# Reshaping an antibody Fv against a cupin barrel protein

A loop tryptophan near the C-terminus was the landmark of this site on the target, a Cupin 2 barrel domain-containing protein from Pseudomonadota.

Target sequence: MKPVTQAGDWLADPGRFHGEWQGGAHGANVCVIVNEIETIGAGPRLHRHPYPETFVVRRGRGLFVVGEERIEAGPGDILVVPADTPHRFENLGPGTLATIDIHENGAFVTEWLE

Starting Fv: VH: DVQLQESGPSLVKPSQTLSLTCSVTGDSVSKNLWSWIRKFPGNRLEYMGYVTNKGRARYNPSLKSRISITRDTSKNQYYLDLNSVTTEDTATYYCANIQLNYWGQGTLVTVSA VL: DIVLTQSPATLSVTPGNSVSLSCRASQSVKKKLHWYQQKSHESPRLLIKYASELESGIPSRFRGRGRGTRFRLSINSVETEDFGMYFCQQSYSIPYTFGGGTKLEIK

Predicted complex (target, then binder):
């Protein structure tokens, strides 16, 4: 088992740093999503996971709705969504919202609430 | 290699509690999600629920008042309790982590007077 | 719950011929649709993950395609060991659900 997964093997789109990686297949206990969300107002609809999720904002500004809280986050901010907590987020603009999302599970598990 | 093995009674009377054990080797029940799945006569499969890496459980809404899934990390086992069974609960029961493609061999449980 | 509807319920085929099985989802599951084979007295055997990815050790005569709400499993040149039940399963949202199955039987 190689310790590296090359970018070309997991990023979804050429030209964007955007992709999903399930660490369980590679001996890890986390999954990683890297997002680049260009459209203002775009983002995942309300959902939850049976594990915590950590977001690192790389660029741009986002609105994160976590439970009942509305949080505006910018570059360098780190947010933790506890297990089973409904959440969504969206690009506030201007420009692209870029995040790294870390799921505390070896595979993605999602319950869509909308 | 990860292996899952179901154990428990093959016959349960109506109104009793069906209790099964899944023994896991090669991985820890303190990681990932661990599930119970059943196959009815007639080949319908039902995802019953799971227990998380933190010991919390979630259940298929069709079963939620009757089902309990728990774990014992010191024994590396997790469990199914299904209350108030009827003949409609006759099925082959599998323990599984389907996200990582781990399946037990299955155990047939018949609910009969 | 996301309902998966498989058709046909039964498919009779002479070995050597090719078949295609259908799975329709009640809402989009994107590509989070998986195909299993199950023979009598065996655990389900994963064939195709994420709509089109062949599981390691599965013969290349099995192919999956589709996205969203419409999916197909194809078996090119059916062999005698391929007879049995085939199920689709979605992992888009919990609770995970299975299709009702397609029985592949000898003609």
């Amino acid at each position: 088992m190689k310790p590296v997964t090359q970018a070309g093997d997991w990023l979804a789109d050429p030209g964007r740093f955007h992709g999903e990686w399930q660490g369980g297949a590679h001996g890890a206990n986390v999954c990683v999503i890297v997002n680049e969300i260009e459209t203002i107002g775009a983002g995942p609809r309300l959902h939850r996971h049976p594990y915590p999720e950590t977001f690192v904002v790389r660029r741009g500004r986002g609105l994160f709705v976590v439970g009942e809280e509305r949080i505006e986050a910018g570059p360098g901010d780190i947010l933790v969504v506890p297990a089973d907590t409904p959440h969504r987020f969206e690009n506030l603009g201007p420009g692209t919202l870029a995040t790294i999302d870390i799921h505390e599970n070896g595979a993605f598990v999602t319950e869509w609430l909308e | 290699d990860v292996q899952l093995q179901e154990s428990g009674p093959s016959l349960v009377k109506p109104s009793q509690t069906l209790s099964l054990t899944c023994s896991v080797t090669g991985d820890s029940v303190s990681k990932n999600l661990w599930s119970w799945i059943r196959k009815f006569p007639g080949n319908r499969l039902e995802y019953m629920g799971y227990v998380t890496n933190k010991g919390r459980a979630r259940y298929n809404p069709s079963l939620k008042s009757r089902i309990s899934i728990t774990r014992d990390t010191s024994k590396n086992q997790y469990y199914l309790d299904l209350n108030s069974v009827t003949t409609e609960d006759t099925a082959t029961y599998y323990c599984a982590n389907i996200q990582l493609n781990y399946w037990g061999q299955g155990t047939l449980v018949t609910v009969s007077a | 719950d996301i309902v998966l509807t498989q058709s046909p319920a039964t498919l009779s085929v002479t070995p050597g011929n090719s078949v295609s099985l259908s799975c329709r989802a009640s809402q989009s599951v994107k590509k989070k649709l998986h195909w299993y084979q199950q023979k009598s007295h065996e655990s389900p055997r994963l064939l195709i993950k994420y709509a089109s990815e062949l599981e390691s050790g599965i013969p290349s005569r099995f192919r999956g395609r589709g996205r969203g709400t419409r999916f197909r499993l194809s078996i090119n040149s059916v062999e005698t060991e391929d007879f049995g039940m085939y199920f689709c399963q979605q992992s888009y949202s919990i609770p995970y659900t299975f299709g009702g199955g397609t029985k592949l039987e000898i003609k």

Nothing here was measured: the structures were predicted, and every binding outcome was inferred from them. Numbering is sequential along each chain, without an antibody scheme.

Initially, CDR-L3 lay along target V109 to W112. Heavy-chain L33 and Y50 rested against target P50, while heavy-chain R56 and R58 formed salt bridges with target D84.

## Light-chain Y92L, S93N and Y96I

These CDR-L3 mutations sharply decreased predicted affinity. Y92 had lain against target W112 and hydrogen-bonded to target R45, S93 had bonded to the W112 backbone, and Y96 had grazed target F108 and V109. The variant could not be placed reliably, perhaps because two aromatic rings went at once.

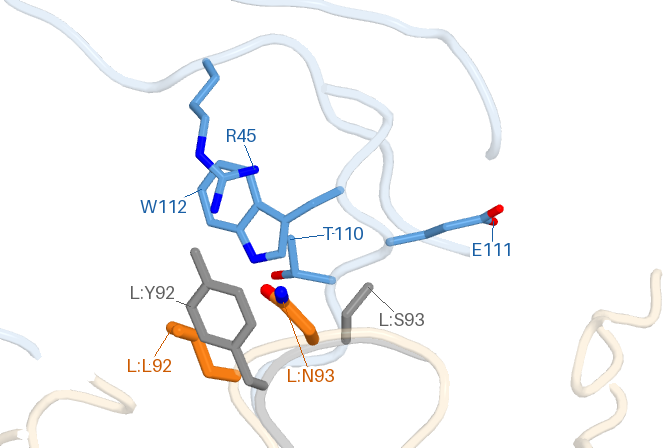
Light-chain S93N and Y92L near target R45 and W112, with old side chains gray, new ones orange and target residues blue. These views use one predicted model apiece and draw its polar contacts as dashes; the text counts only contacts that most of the models share.

## Heavy-chain Q99R and L100N

By the model, this CDR-H3 variant was far less likely to bind than the start. Q99 had sat against target A107 and V109, and L100 against target G24. No dependable complex emerged; added charge and polarity may have suited those small, nonpolar partners poorly.

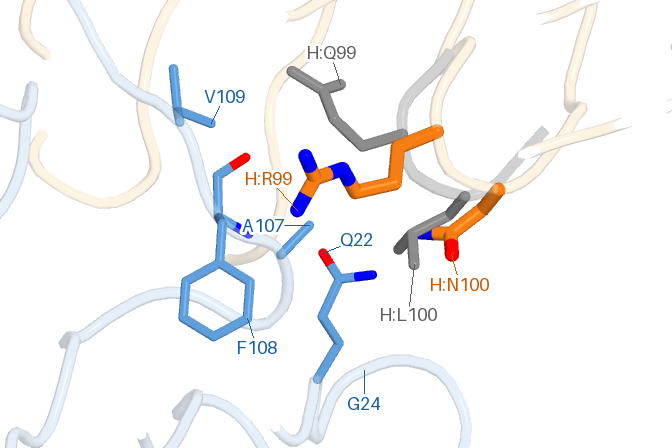
Heavy-chain Q99R and L100N, overlaid on the earlier pose, near target G24, A107 and V109.

## Heavy-chain T52D; light-chain K32Y, Y92I and Y96F

Predicted affinity fell steeply, leaving no trustworthy pose. Of the replaced residues, only light-chain Y92 had made substantial contacts, with target R45 and W112. Losing its ring was a plausible cause, though not an isolated one.

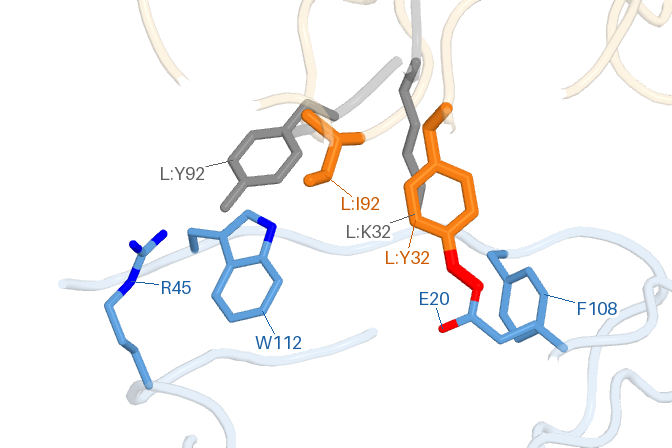
Light-chain Y92I and K32Y with target E20, R45, F108 and W112.

## Heavy-chain Y50H and R56K; light-chain Y50H and Y92A

Here predicted affinity was far below that of the start, and the docking was uncertain. The original side chains had engaged target P50, D84, Q22 and W112, respectively. Alanine could hardly replace a ring against W112, but any of the mutations might have contributed.

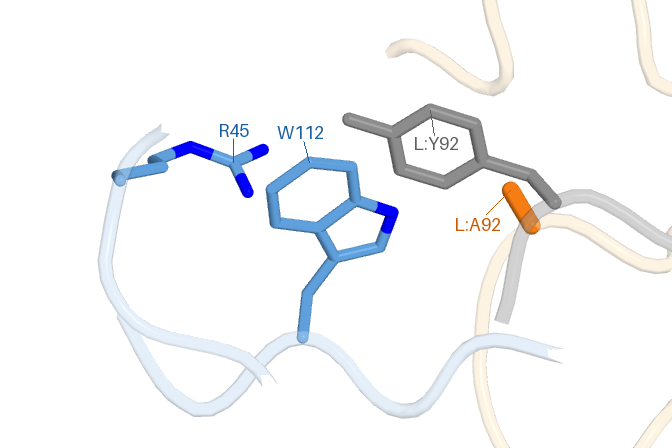
Light-chain Y92A, overlaid on the earlier pose, beside target R45 and W112.

## Heavy-chain R56K; light-chain I94V

Predicted affinity was essentially unchanged, so the start remained the running best. The lysine lost the salt bridge to target D84, which suggested that this bridge was dispensable. The shorter valine gave up target V109 but kept its contact with target E111 and its main-chain hydrogen bond to target T110.

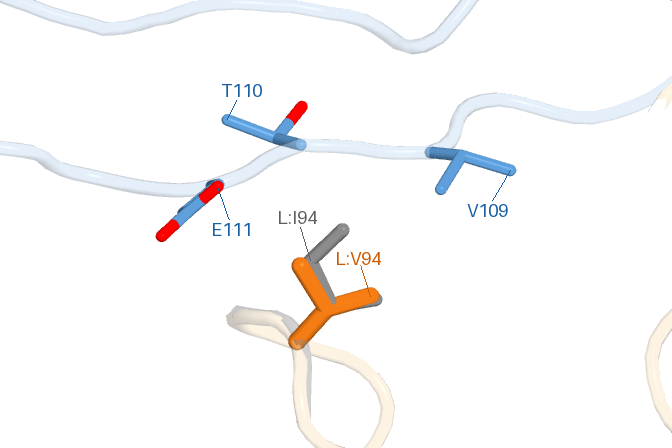
Light-chain I94V with target V109, T110 and E111.

## Heavy-chain N32K; light-chain K31R and Y92W

Predicted affinity increased, and all three mutations entered the running best. Light-chain W92 lost the tyrosine's hydrogen bond to target R45 but retained the backbone bond and packing with target W112. In the CDR1 loops, heavy-chain K32 lost a bond to the target G106 backbone, and light-chain 31 stayed without a steady partner. The broader indole against W112 seemed the likeliest benefit, although it was not tested alone.

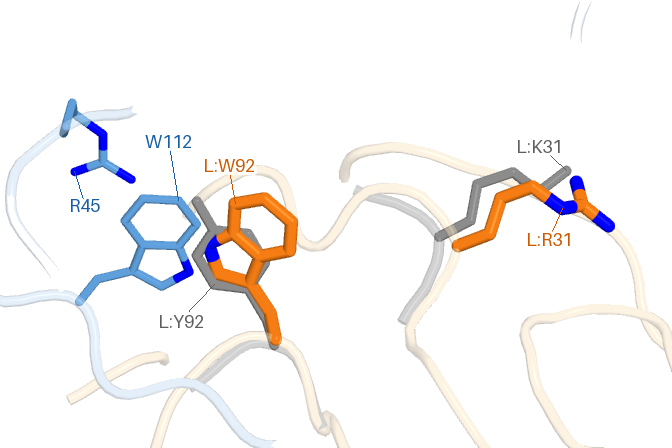
Light-chain Y92W and K31R with target R45 and W112.

## Heavy-chain Y50I; light-chain Y50H and Y96V

Against the new running best, predicted affinity was much lower. Heavy-chain I50 still met target P50, and light-chain H50 still bonded to target Q22. Light-chain V96 lost the tyrosine's faint contact with target F108 and V109, and light-chain S93 lost its bond to target W112. New salt bridges to target E20 and E111 apparently could not compensate.

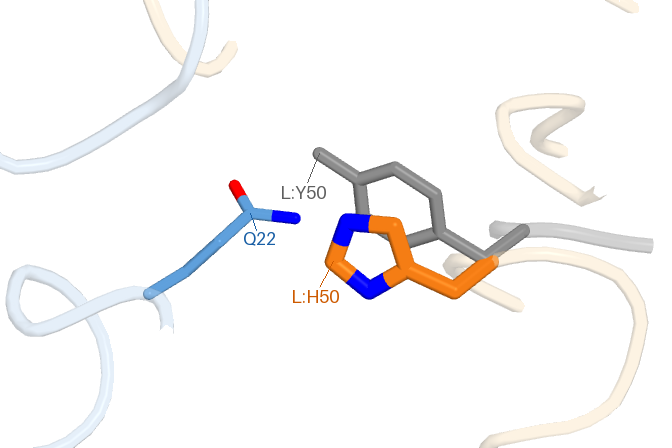
Light-chain Y50H beside target Q22.

## Heavy-chain L33M and R58K; light-chain W92V and S93W

The model made this variant much less likely to bind and found no convincing placement. The heavy-chain residues had contacted target P50 and D84, and both light-chain residues had held target W112. Moving the indole one position along CDR-L3 may have spoiled that fit.

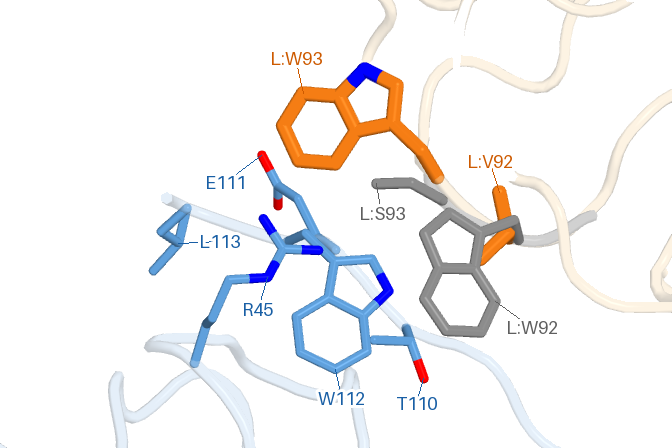
Light-chain S93W and W92V, overlaid on the earlier pose, near target R45 and T110 to L113.

## Light-chain K32E and S93P

A large decrease in predicted affinity followed, with no reliable structure to inspect. K32 had brushed target F108, and a glutamate there might repel nearby target E20. Proline removed the hydroxyl and backbone NH of S93, which had hydrogen-bonded to target W112.

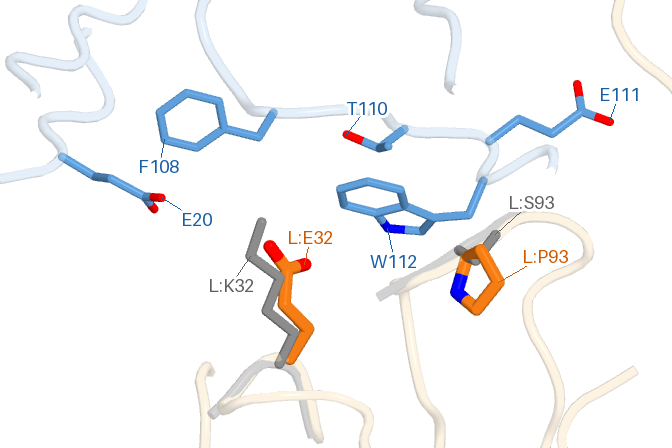
Light-chain K32E and S93P, overlaid on the earlier pose, with target E20, F108 and W112.

## Heavy-chain Y50F and R56Q

These CDR-H2 mutations left predicted affinity about level and were not kept. Phenylalanine covered target P50 as tyrosine had, so the hydroxyl appeared unnecessary. Glutamine dropped the bridge to target D84, while heavy-chain R58 gained one to target E111.

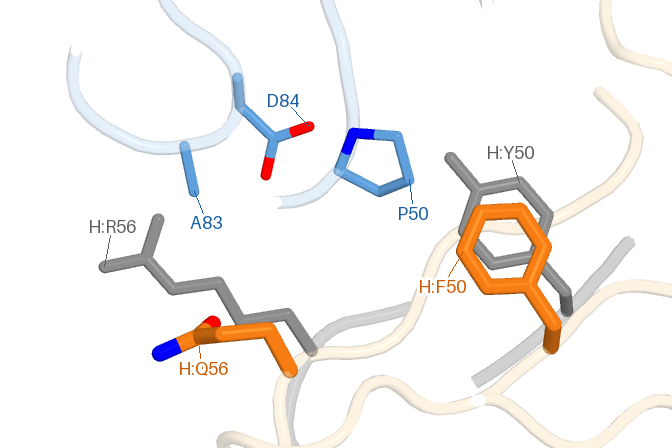
Heavy-chain Y50F and R56Q with target P50, A83 and D84.

## Heavy-chain Y50F, R56I and R58N

Predicted affinity again hardly moved, and the running best stood. F50 stayed against target P50, but both salt bridges to target D84 disappeared. They may have been worth little, or their loss was offset by relieving repulsion between heavy-chain R58 and target R48.

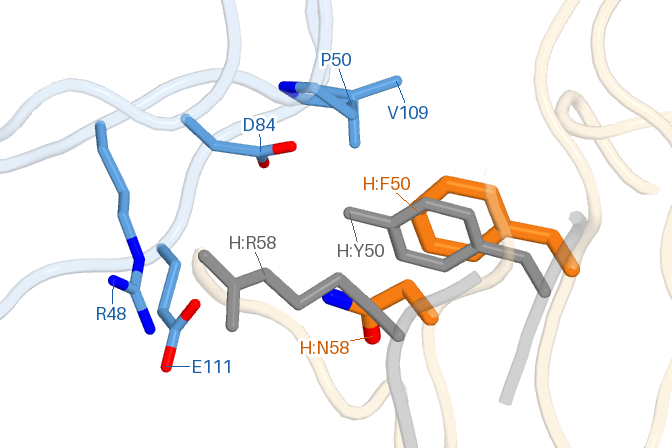
Heavy-chain R58N and Y50F with target R48, P50, D84 and E111.

## Heavy-chain R58K; light-chain Y96S

This pair lowered predicted affinity greatly and left the pose unresolved. Heavy-chain R58 had bridged to target D84, but the previous variant had tolerated its replacement. Suspicion therefore fell on light-chain 96, where serine could leave a gap beside target F108 and V109.

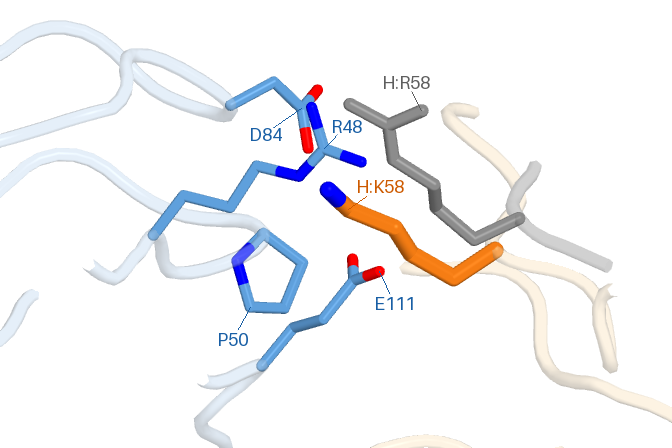
Heavy-chain R58K, overlaid on the earlier pose, near target R48, D84 and E111.

## Heavy-chain R56S; light-chain W92Y, S93D and Y96F

Predicted affinity decreased. Light-chain Y92 and D93 preserved the contacts with target W112, but F96 no longer reached target F108 or V109. Heavy-chain S56 lost the bridge to target D84, and light-chain Y50 its bond to target Q22, although heavy-chain R58 gained a bridge to target E111. No single cause stood out.

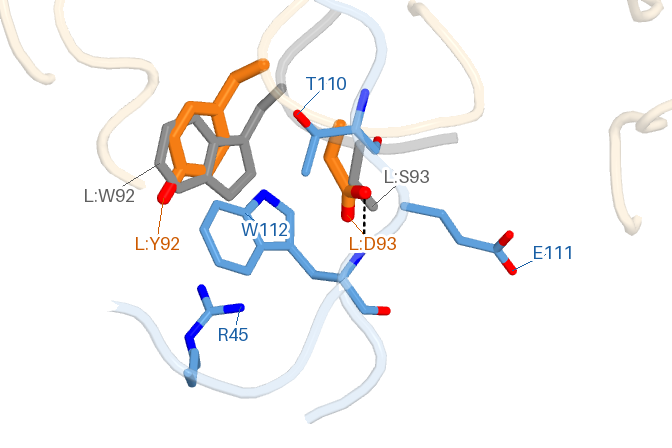
Light-chain W92Y and S93D with target R45 and T110 to W112.

## Heavy-chain L33G and R56S; light-chain W92Y

Binding became far less likely, by the model, and no credible complex formed. R56S and W92Y, facing target D84 and W112, had both appeared in the preceding, milder loss. That pointed tentatively to L33G, which stripped away the CDR-H1 side chain lying against target P50.

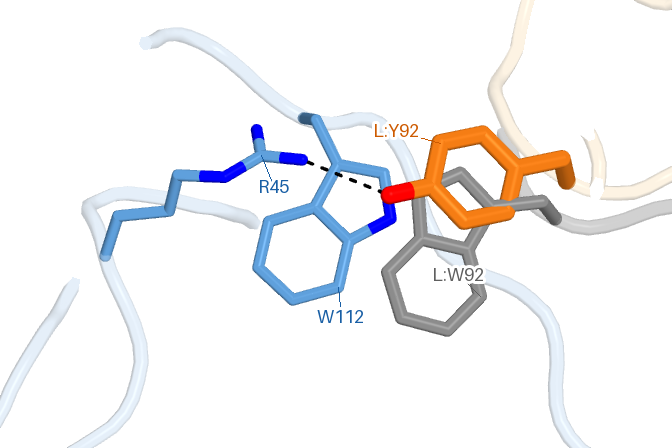
Light-chain W92Y beside target R45 and W112.

## Heavy-chain L33I and R58W; light-chain K32R and S93D

Predicted affinity was higher, making this variant the running best. Where lysine had only grazed target F108, light-chain R32 lay against it and formed a salt bridge with target E20, a double role suited to the flat, charged guanidinium. Light-chain D93 kept the serine's hold on target W112.

Heavy-chain W58 gave up target D84 but removed the like charge near target R48, and heavy-chain I33 touched target P50 more lightly than leucine had. Target V109 exchanged light-chain I94 for heavy-chain Y50 as a partner, and the bond to target Q22 lapsed. The credit could not be divided among the mutations.

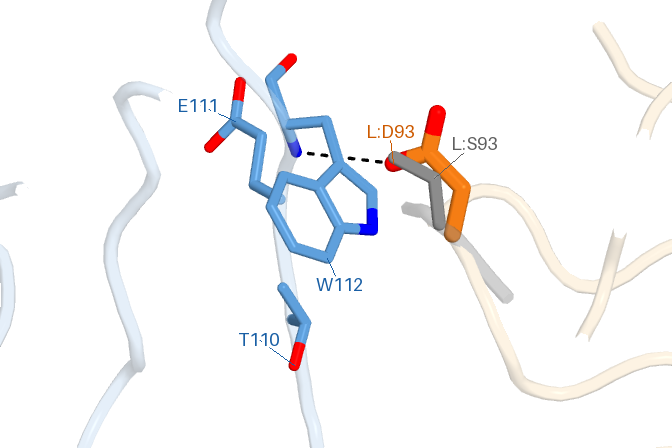
Light-chain S93D with target T110, E111 and W112.

## Heavy-chain T52N; light-chain W92Y and I94L

Predicted affinity dropped far below the updated running best. Yet heavy-chain N52 gained a hydrogen bond to the target P50 backbone, light-chain L94 added contact with target T110, and light-chain Y92 still held target W112. Heavy-chain Y50 did lose target V109, but the contacts did not explain so large a fall.

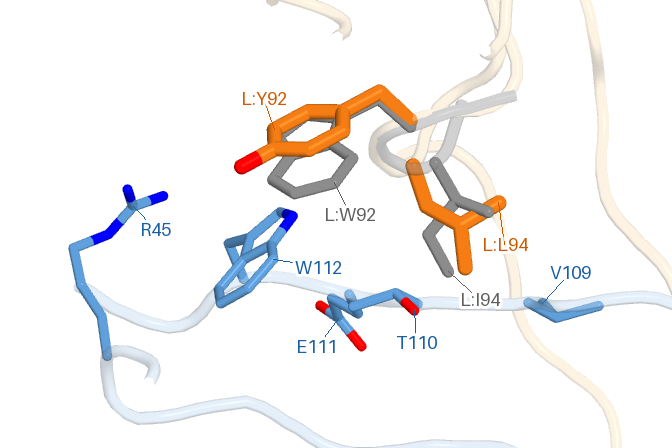
Light-chain W92Y and I94L with target R45 and V109 to W112.

## Heavy-chain I33D and R56K; light-chain Y50G

This variant was less likely to bind, by the model. Heavy-chain K56 kept the bridge to target D84, while D33 left target P50 and only skimmed target N105 and G106. Glycine removed the CDR-L2 ring resting on target Q22. Either that lost packing or the new charge near P50 could have been responsible.

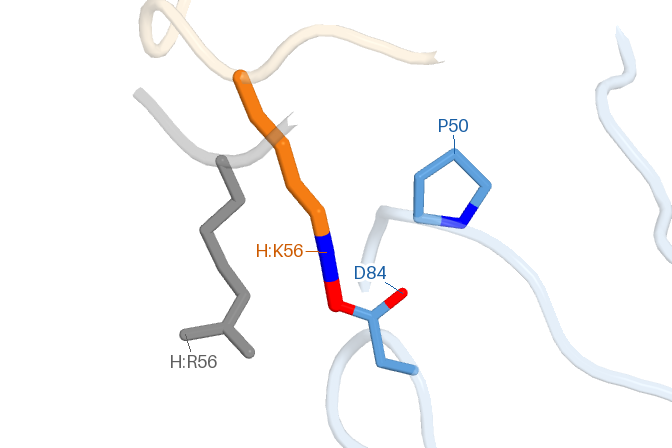
Heavy-chain R56K with target P50 and D84.

## Light-chain K49G and Y96W

Predicted affinity increased, and both mutations were kept. W96 settled against target V109, which tyrosine had scarcely reached, while framework G49 shed a marginal contact with target A25. Heavy-chain I33 closed onto target P50, and heavy-chain Q99 shifted from target A107 to G106. Better filling by the indole would fit the losses in every variant with a smaller residue at 96, though K49G may also have helped.

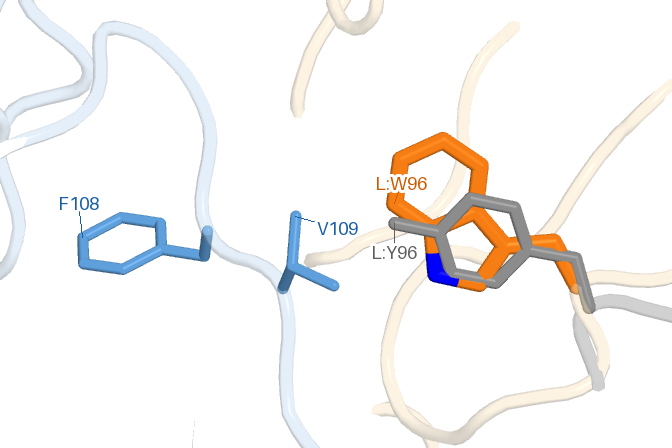
Light-chain Y96W beside target F108 and V109.

## The resulting Fv and what the predictions favored

That last variant was the overall best, with predicted affinity far above the start and a confidently modelled interface. It carried heavy-chain N32K, L33I and R58W, and light-chain K31R, K32R, K49G, Y92W, S93D and Y96W.

Final Fv: VH: DVQLQESGPSLVKPSQTLSLTCSVTGDSVSKKIWSWIRKFPGNRLEYMGYVTNKGRAWYNPSLKSRISITRDTSKNQYYLDLNSVTTEDTATYYCANIQLNYWGQGTLVTVSA VL: DIVLTQSPATLSVTPGNSVSLSCRASQSVKRRLHWYQQKSHESPRLLIGYASELESGIPSRFRGRGRGTRFRLSINSVETEDFGMYFCQQSWDIPWTFGGGTKLEIK

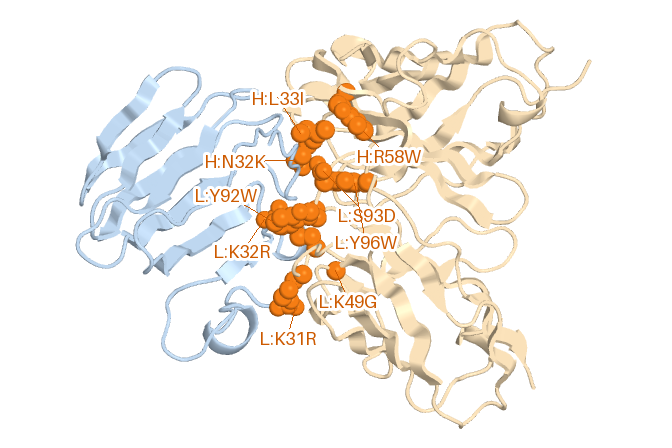
The final complex, with the target pale blue, the binder pale orange and side chains that differ from the start as orange spheres.

The predictions favored a CDR-L3 that followed target V109 to W112, with tryptophans at light-chain 92 and 96 and hydrogen bonds to the target backbone from 93 and 94. Serine or aspartate served at 93, and isoleucine or valine at 94. Around this core, they favored arginine at light-chain 32 for target E20 and F108, tyrosine at light-chain 50 for target Q22, and a branched hydrophobic residue at heavy-chain 33 with tyrosine or phenylalanine at heavy-chain 50 for target P50. The salt bridges to target D84 appeared optional.

Because mutations always came in groups, each preference remained an inference. On that evidence, the changes to avoid were shrinking light-chain 92 or 96, putting glycine or aspartate at heavy-chain 33, pairing an acid at light-chain 32 with proline at 93, and making heavy-chain 99 and 100 more polar.